# Substitutions in a minibinder against glutathione-specific gamma-glutamylcyclotransferase

The target is glutathione-specific gamma-glutamylcyclotransferase from Mesangiospermae.

Target sequence: MVLWVFGYGSLVWNPGFHFDEKVIGFIKDYRRVFDLACIDHRGTPENPARTCTLEAKKGSVCWGAAYCVKGGSEKERAAIQYLERRECEYDRKASVDFYEEGNLEPVMTSVLVFISTPDKVANRYYLGPAPLEEMARQIATATGPCGNNRDYLFSMEKAMFDIGHEDDYVIRLANEVRKVLSRLKDRRTVTSHVAMIDKLPLRGLTPLLEATLVNSG

Starting binder: GFGGLPLTPDVIFALTLLFLLAEYYRREGNADLSQRALEAARNITEDDVEKLYDIAQAYVDAADTPSAERRAEAERQFFRNVEDFLRAR

This is the structural model for those sequences.
């Protein structure tokens, strides 16, 4: 008996649990979307990150990685418990068929996948869709204790490129985020940088900074 | 410019921060981190500039709070991030 788990988000490049096998492939009738809030890793309650979940969409395919955990029901249960803690915003577990390229029949059935309920009323962490530019501004600026939201998205873009199955939506969103970042950089000034450095916890050094930056610049 | 980068406002920011960090660690008696900050400044890259900006911005955002406890945690996280950055080079 073995456990198979399908990864379509950060599991693709950072599974974080012990697994015995990894297979690249896809599931049907789902698409990747960035409609789920993250308020404790890549964002904050005040400025939530947008992270990946699945949306049911007949006819769509979603490429990712299936991970195998062997060694009996105790090891399977431990992996599921780890994933439940890691994926706490994902309130539903589904069972899907998994396909490899070129095969009409699934190569595995009953593959476990974590999904977040796509309903703002039923799921407090579901942000839902928004205009692409608005989503890009959210992703460009959200930052949390475990890193920033933009690097999450860029890592996914790279991971999908590396497995040879780029996701057009991920690419479009990443490009919009790059545009936002470029505009934000264009608004950075020496004055704003002086103000920022002055706020840093470098006790006794910030008064000398103002004189240094004015003279150098 | 340093590391072959033009002296844009962002590069000047990153270099200034690194020189302040070098002096900070020198005063704290941490010669290793002080040296690493100076070496980072001499060999600064565009990636370094962005990482240093992110570290500073994250602190400023987190420290904007009336909670003394959260400000203290923001300070600890700032120095943890700086040390990670300097040691990863």
């Amino acid at each position: 008996m073995v456990l198979w788990v399908f990864g379509y988000g950060s599991l693709v490049w950072n599974p974080g649990f012990h697994f015995d096998e990894k297979v690249i492939g896809f599931i049907k009738d789902y698409r990747r979307v960035f409609d789920l809030a993250c308020i404790d890793h890549r964002g904050t309650p005040e400025n939530p990150a947008r992270t990946c979940t699945l949306e049911a969409k007949k006819g769509s395919v979603c490429w990712g990685a299936a991970y195998c955990v062997k060694g009996g029901s105790e090891k399977e249960r431990a992996a599921i418990q780890y994933l439940e803690r890691r994926e706490c915003e994902y309130d539903r577990k589904a069972s899907v068929d998994f396909y490899e390229e070129g095969n009409l029949e699934p190569v595995m059935t009953s593959v476990l996948v974590f999904i977040s309920t796509p309903d703002k009323v039923a799921n407090r962490y579901y942000l839902g869709p928004a205009p692409l530019e608005e989503m890009a501004r959210q992703i460009a600026t959200a930052t949390g204790p475990c890193g920033n939201n933009r690097d999450y998205l860029f890592s996914m873009e790279k991971a999908m490129f590396d497995i040879g199955h780029e996701d057009d939506y991920v690419i479009r969103l990443a490009n919009e985020v790059r545009k936002v970042l470029s505009r934000l950089k264009d608004r950075r000034t020496v004055t704003s940088h002086v103000a920022m450095i002055d706020k840093l916890p470098l006790r006794g050094l910030t008064p000398l900074l103002e004189a240094t930056l004015v003279n150098s610049g | 410019g340093f590391g072959g980068l033009p002296l844009t406002p962002d590069v000047i920011f990153a270099l200034t921060l690194l020189f302040l960090l070098a002096e900070y660690y020198r005063r704290e008696g941490n010669a290793d981190l002080s040296q690493r900050a100076l070496e980072a400044a001499r060999n600064i890259t565009e990636d370094d500039v962005e990482k240093l900006y992110d570290i500073a911005q994250a602190y400023v955002d987190a420290a904007d709070t009336p909670s003394a406890e959260r400000r203290a945690e923001a300070e600890r996280q700032f120095f943890r991030n700086v040390e990670d950055f300097l040691r990863a080079r």

All structures and effects on binding described here are computed predictions, not measurements.

## The target's M196 helix and T143 loop

The first design, with binder substitutions I12F+A56N+A58G+D61N, is predicted to be beneficial. On binder helix 1, the larger F12 reaches target V190. On helix 3, N56 keeps alanine's contacts with target M196 and L200 and adds a hydrogen bond to the M196 backbone. N61 bonds to the backbone of target T143, in a loop that G58 only grazes. Asparagine's short amide suits exposed backbone, although no single substitution can take the credit. This design becomes the parent, on which further substitutions are made.

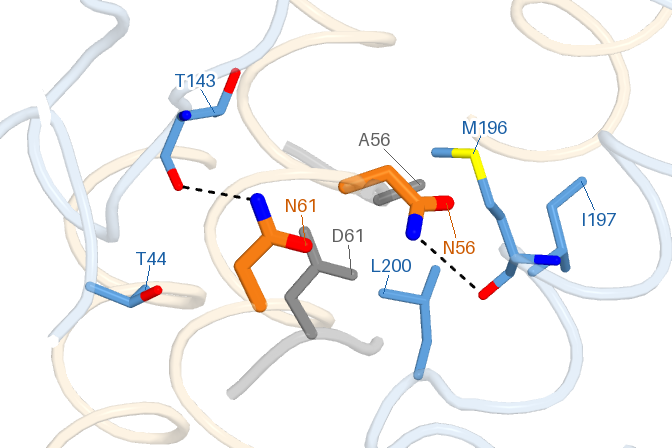
A56N and D61N near target T143, M196 and L200, with old side chains gray, new ones orange and target residues blue. Here and below, any dashes link polar atoms that lie close in one sampled model; the text goes by what most predictions agree on, which may be fewer bonds.

F12M+F13Y+N56F is predicted to be strongly deleterious, so the parent stays. Binder M12 lets go of target V190, and Y13 loses target M196. F56 still lies against target M196 and L200, but its ring cannot make the backbone hydrogen bond. The bond from binder N61 also disappears.

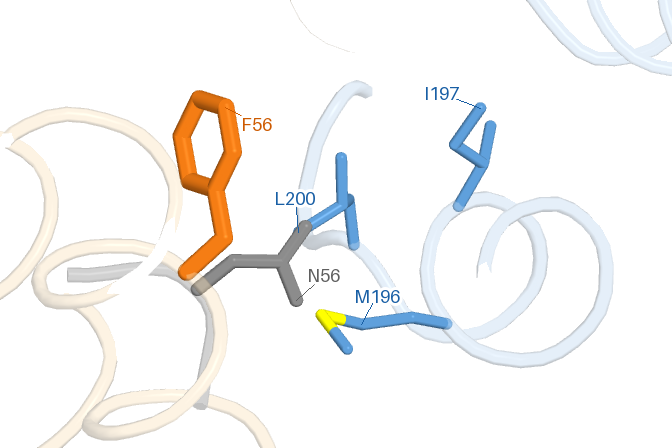
N56F beside target M196, I197 and L200.

## The target surface from R188 to L205

A14G+F79W is predicted to stabilize the complex and becomes the parent. On binder helix 4, W79 covers target P201 and L202 as phenylalanine did, while binder L17 and L20 gain contacts with target L200 and L202, respectively. The broader ring may fit this nonpolar patch better. Binder position 14 has no lasting contact before or after, but could act indirectly.

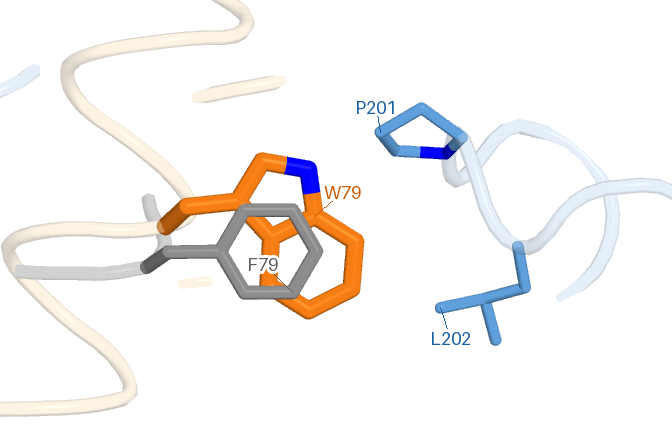
F79W against target P201 and L202.

L20F+N56Q+E75W is predicted to be severely damaging and is dropped. No reliable bound arrangement emerges, so the new contacts are unknown. In the parent, L20 touches target L202, L205 and E210, N56 bonds to target M196, and E75 rests on target P201. Each replacement is larger, which makes crowding a possible cause.

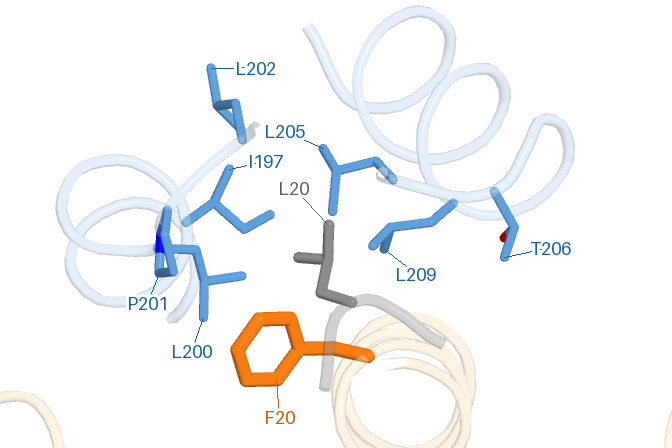
L20F with target I197, L202, L205 and neighboring residues.

The pair D10Q+N56E is predicted to be very harmful and is not kept. Uncharged Q10 gives up the binder's salt bridge from this position to target R188, along with its hydrogen bond to target H193. Binder E56 bonds to H193 instead of the target's M196 backbone. Unlike an amide, a carboxylate cannot donate a hydrogen bond, which may explain the switch.

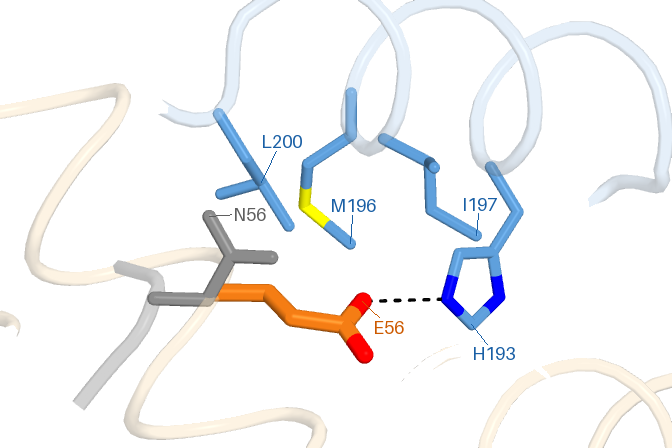
N56E among target H193, M196 and L200.

L20N+E23A is predicted to destabilize the complex greatly and is discarded. On binder helix 1, polar N20 meets target L202 and L208, and neither it nor the short A23 retains target L205. This leucine-rich stretch probably prefers the cover that leucine and the carbon stem of glutamate provide.

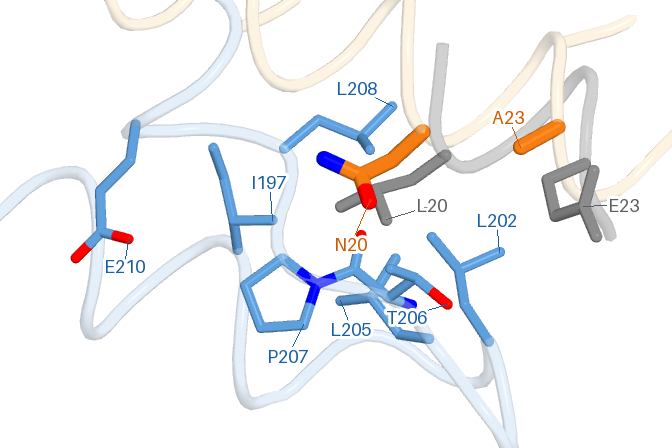
L20N and E23A near target L202, L205 and L208.

Y53Q+Y59E is predicted to be highly deleterious, leaving the parent in place. The binder can no longer be positioned with confidence. In the parent's helix 3, Y53 lies against target R188, H193 and M196, and Y59 against target L200 and P201. Flexible polar chains are probably poor replacements for these broad rings.

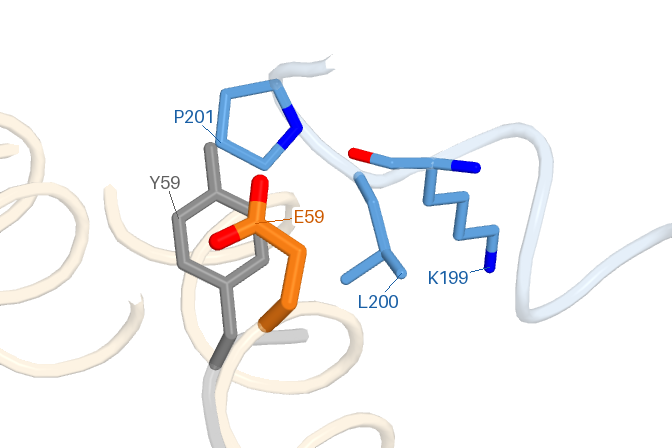
Y59E near target K199, L200 and P201, with the variant laid onto the parent's pose.

F19M+Q57K+R70M+F78Y is predicted to be harmful and is set aside. Binder K57 and Y78 keep their predecessors' partners. However, M19 loses target V214, and uncharged M70 forfeits the salt bridge to target E46 and only brushes P45. Binder N56 also loses its backbone bond, so the cost may be spread over several sites.

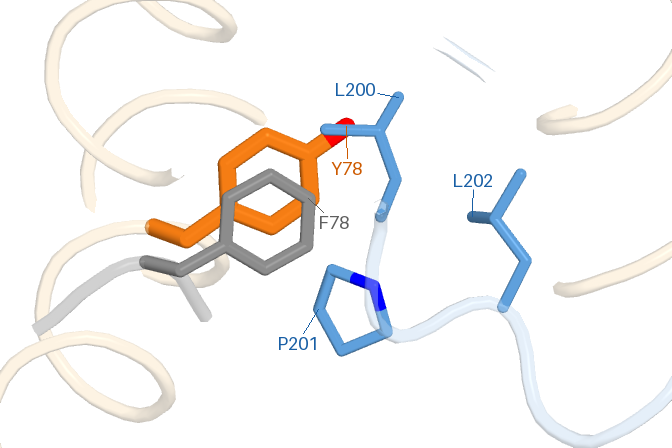
F78Y beside target L200, P201 and L202.

D10Q+F13H+E50W+Q77I is predicted to be very damaging and is rejected. With no trustworthy model of this complex, only the parent offers clues. Its D10 pairs with target R188 and its E50 with target K185 and R188, while its F13 covers target H193, M196 and I197. Removing both acids and making the ring more polar plausibly undermines that whole patch. The parent's Q77 sits apart, on target P145 and C146.

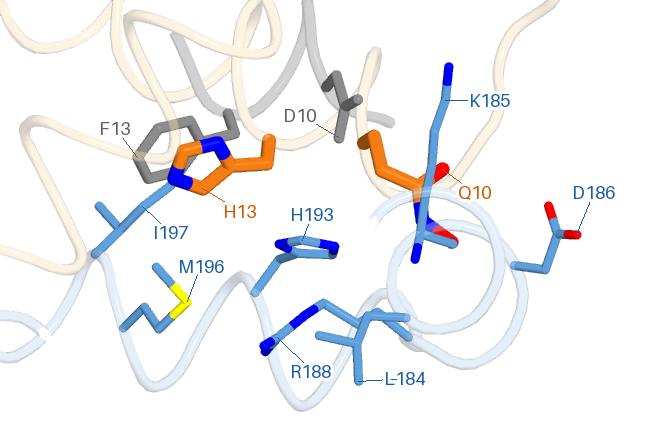
F13H and D10Q with target R188, H193, M196 and I197.

## The edges at target V190, P45 and P145

F2L+F12M is predicted to be deleterious, and the parent is retained. Binder F2, in a loop, has only a faint contact with target V214 to lose. The likelier cause is M12, which again fails to hold target V190 as phenylalanine does and merely grazes target S216.

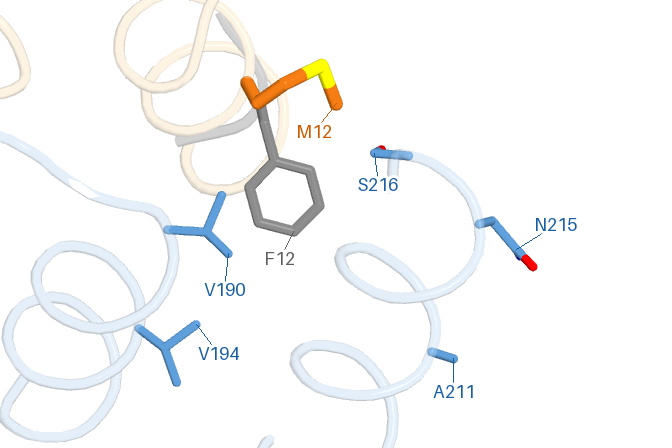
F12M near target V190, V194 and S216.

Y59F+V60A+R70Q is predicted to destabilize the complex and is not carried forward. Binder F59 still covers target L200 and P201, so that packing does not require the hydroxyl. The smaller A60 hardly reaches target K199, and Q70 loses both target P45 and the salt bridge to E46. These losses may account for the result.

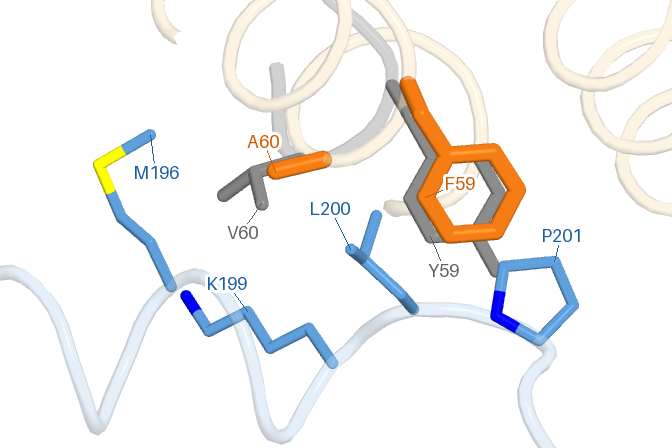
Y59F and V60A beside target K199, L200 and P201.

A62I+Q77L+D84E is predicted to be advantageous and becomes the parent. On binder helix 3, I62 rests on target T143 and G144, whereas alanine touched P145. On helix 4, L77 keeps target P145 but not C146, and position 84 stays off the interface. Binder N61 now bonds to the backbone of target T141, and binder T65 to target E46. Binder D54 loses a hydrogen bond to target N148 but escapes the like charge of D151. Better nonpolar cover of the loop and reduced repulsion may both contribute.

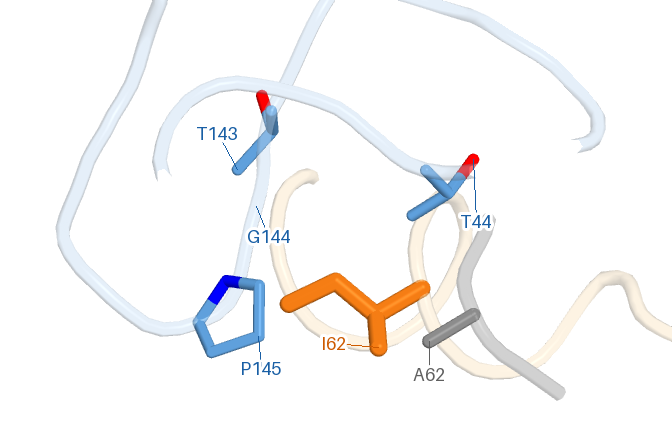
A62I at target T143, G144 and P145.

## Around target H193 and the L200 patch

F13Y+E28A+R70K is predicted to be strongly damaging and is dropped. Binder Y13 keeps target H193 and I197 and adds M196, so its own contacts do not explain the result, and position 28 has no steady partner. The cost may lie with K70, which loses target P45, or with the lost backbone bonds of binder N56 and N61.

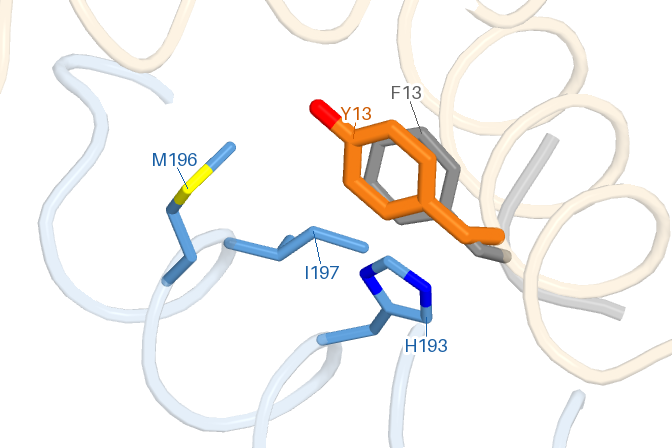
F13Y against target H193, M196 and I197.

Y24L+Y53F+D54F+R70K is predicted to be highly harmful, so the parent stands. Binder L24 and F53 preserve the earlier contacts at their positions. F54 trades a salt bridge with target R150 for packing on T143, N148 and R150, a polar site probably ill suited to a phenyl ring. Once more, K70 leaves target P45, and binder N56 and N61 lose their backbone bonds.

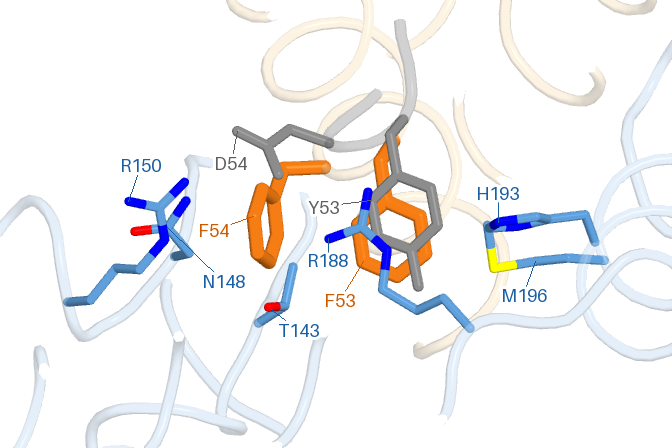
Y53F and D54F near target N148, R150, R188 and H193.

P9L+Y24L is predicted to destabilize the complex severely and is discarded. Binder L9 keeps target T189 and V190 and adds H193, and L24 keeps target L202 and L205, so the local contacts explain little. Elsewhere, binder F12 and T16 lose target V190 and I197, respectively. Replacing a rigid proline or a broad tyrosine may alter how helix 1 sits.

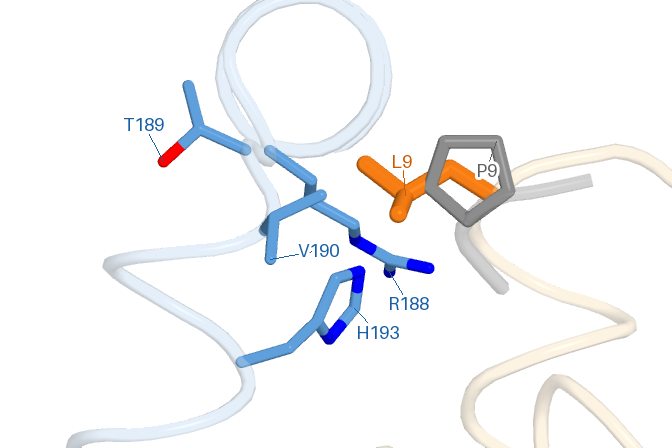
P9L beside target T189, V190 and H193.

R27Y+V60T+F78W is predicted to be strongly deleterious and is not kept. The binder shifts on the target. W78 meets target P145 and M196 in place of L200 and P201, Y27 meets target P201 in place of L205, and T60 leaves target K199. Binder P9, D10 and F12 lose contacts too. The new rings may be too bulky for the parent's arrangement.

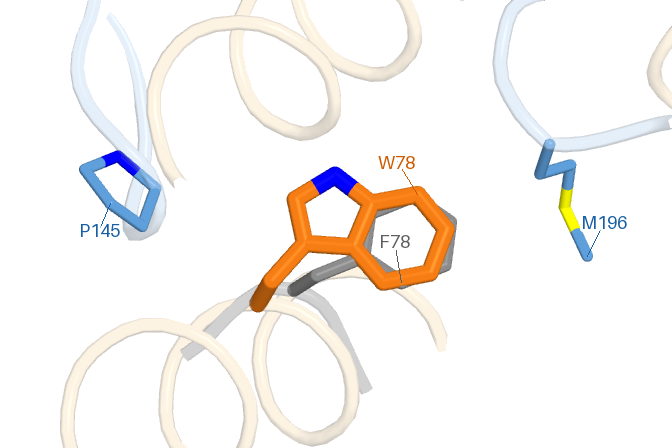
F78W near target P145 and M196, with the old binder laid onto the new pose.

R27Q+N56A+I62A+R70K is predicted to be very harmful and is rejected. Binder A56 still touches target M196 and L200 but cannot form the side-chain hydrogen bond, and A62 returns to target P145. Q27 scarcely reaches target L205, and K70 loses target P45. The hydrogen bonds of binder N61 and T65 vanish as well, suggesting that earlier gains are undone.

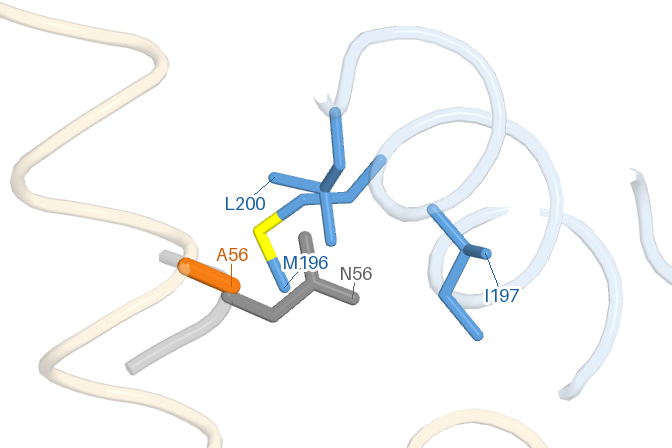
N56A beside target M196, I197 and L200.

F12L+L17M is predicted to be severely damaging, and the parent is kept. No dependable binding geometry is found. In the parent, F12 touches target V190 and L17 touches target L200. Both replacements remain nonpolar, so shape may matter here as well as hydrophobicity.

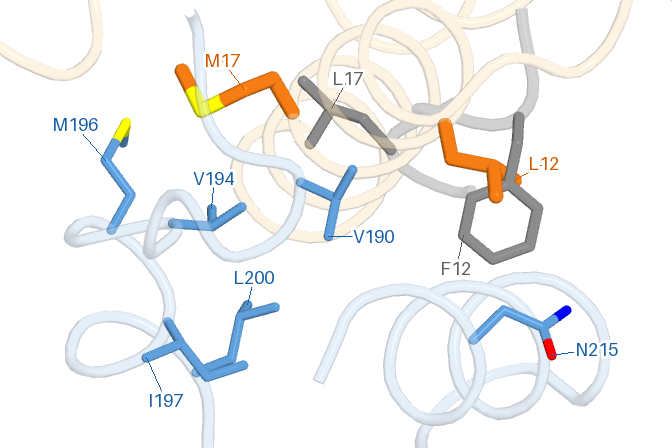
F12L and L17M with target V190, I197 and L200.

## The whole interface

The best design carries I12F+A14G+A56N+A58G+D61N+A62I+Q77L+F79W+D84E. Together these substitutions are predicted to be strongly beneficial relative to the start, and the interface is modelled with confidence.

Final binder: GFGGLPLTPDVFFGLTLLFLLAEYYRREGNADLSQRALEAARNITEDDVEKLYDINQGYVNIADTPSAERRAEAERLFWRNVEEFLRAR

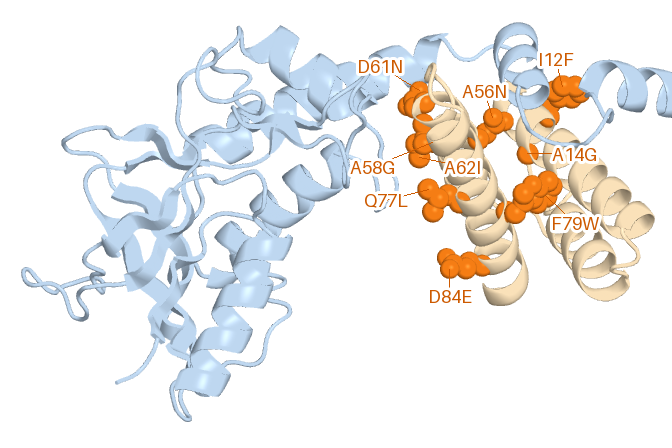
The final complex, with the target pale blue, the binder pale orange and side chains that differ from the start as orange spheres.

The predictions favor a binder that covers the target from V190 to L205 with well-fitted nonpolar side chains. On helix 1, that means F12 on target V190, F13 on target H193 and I197, and L17, L20 and Y24 along target L200 to L205. On helices 3 and 4, it means aromatic rings: Y53 near target H193, and Y59, F78 and W79 around target P201. At the edges, binder P9 meets target T189 and V190, aliphatic I62 and L77 cover target T143 to P145, and R70 reaches target P45.

The favored polar groups are short amides, N56 and N61, for the target backbone at M196 and T141, and acids for the target's basic residues. Binder D10 and E50 serve the target's K185 and R188 patch, and binder D54 pairs with target R150.

The predictions disfavor designs that remove these acids, replace binder F12, F13, N56 or R70, put polar groups at binder positions 20 or 59, or add bulk at 20 or 78. Because every design changes several residues together, these preferences for individual positions remain inferences.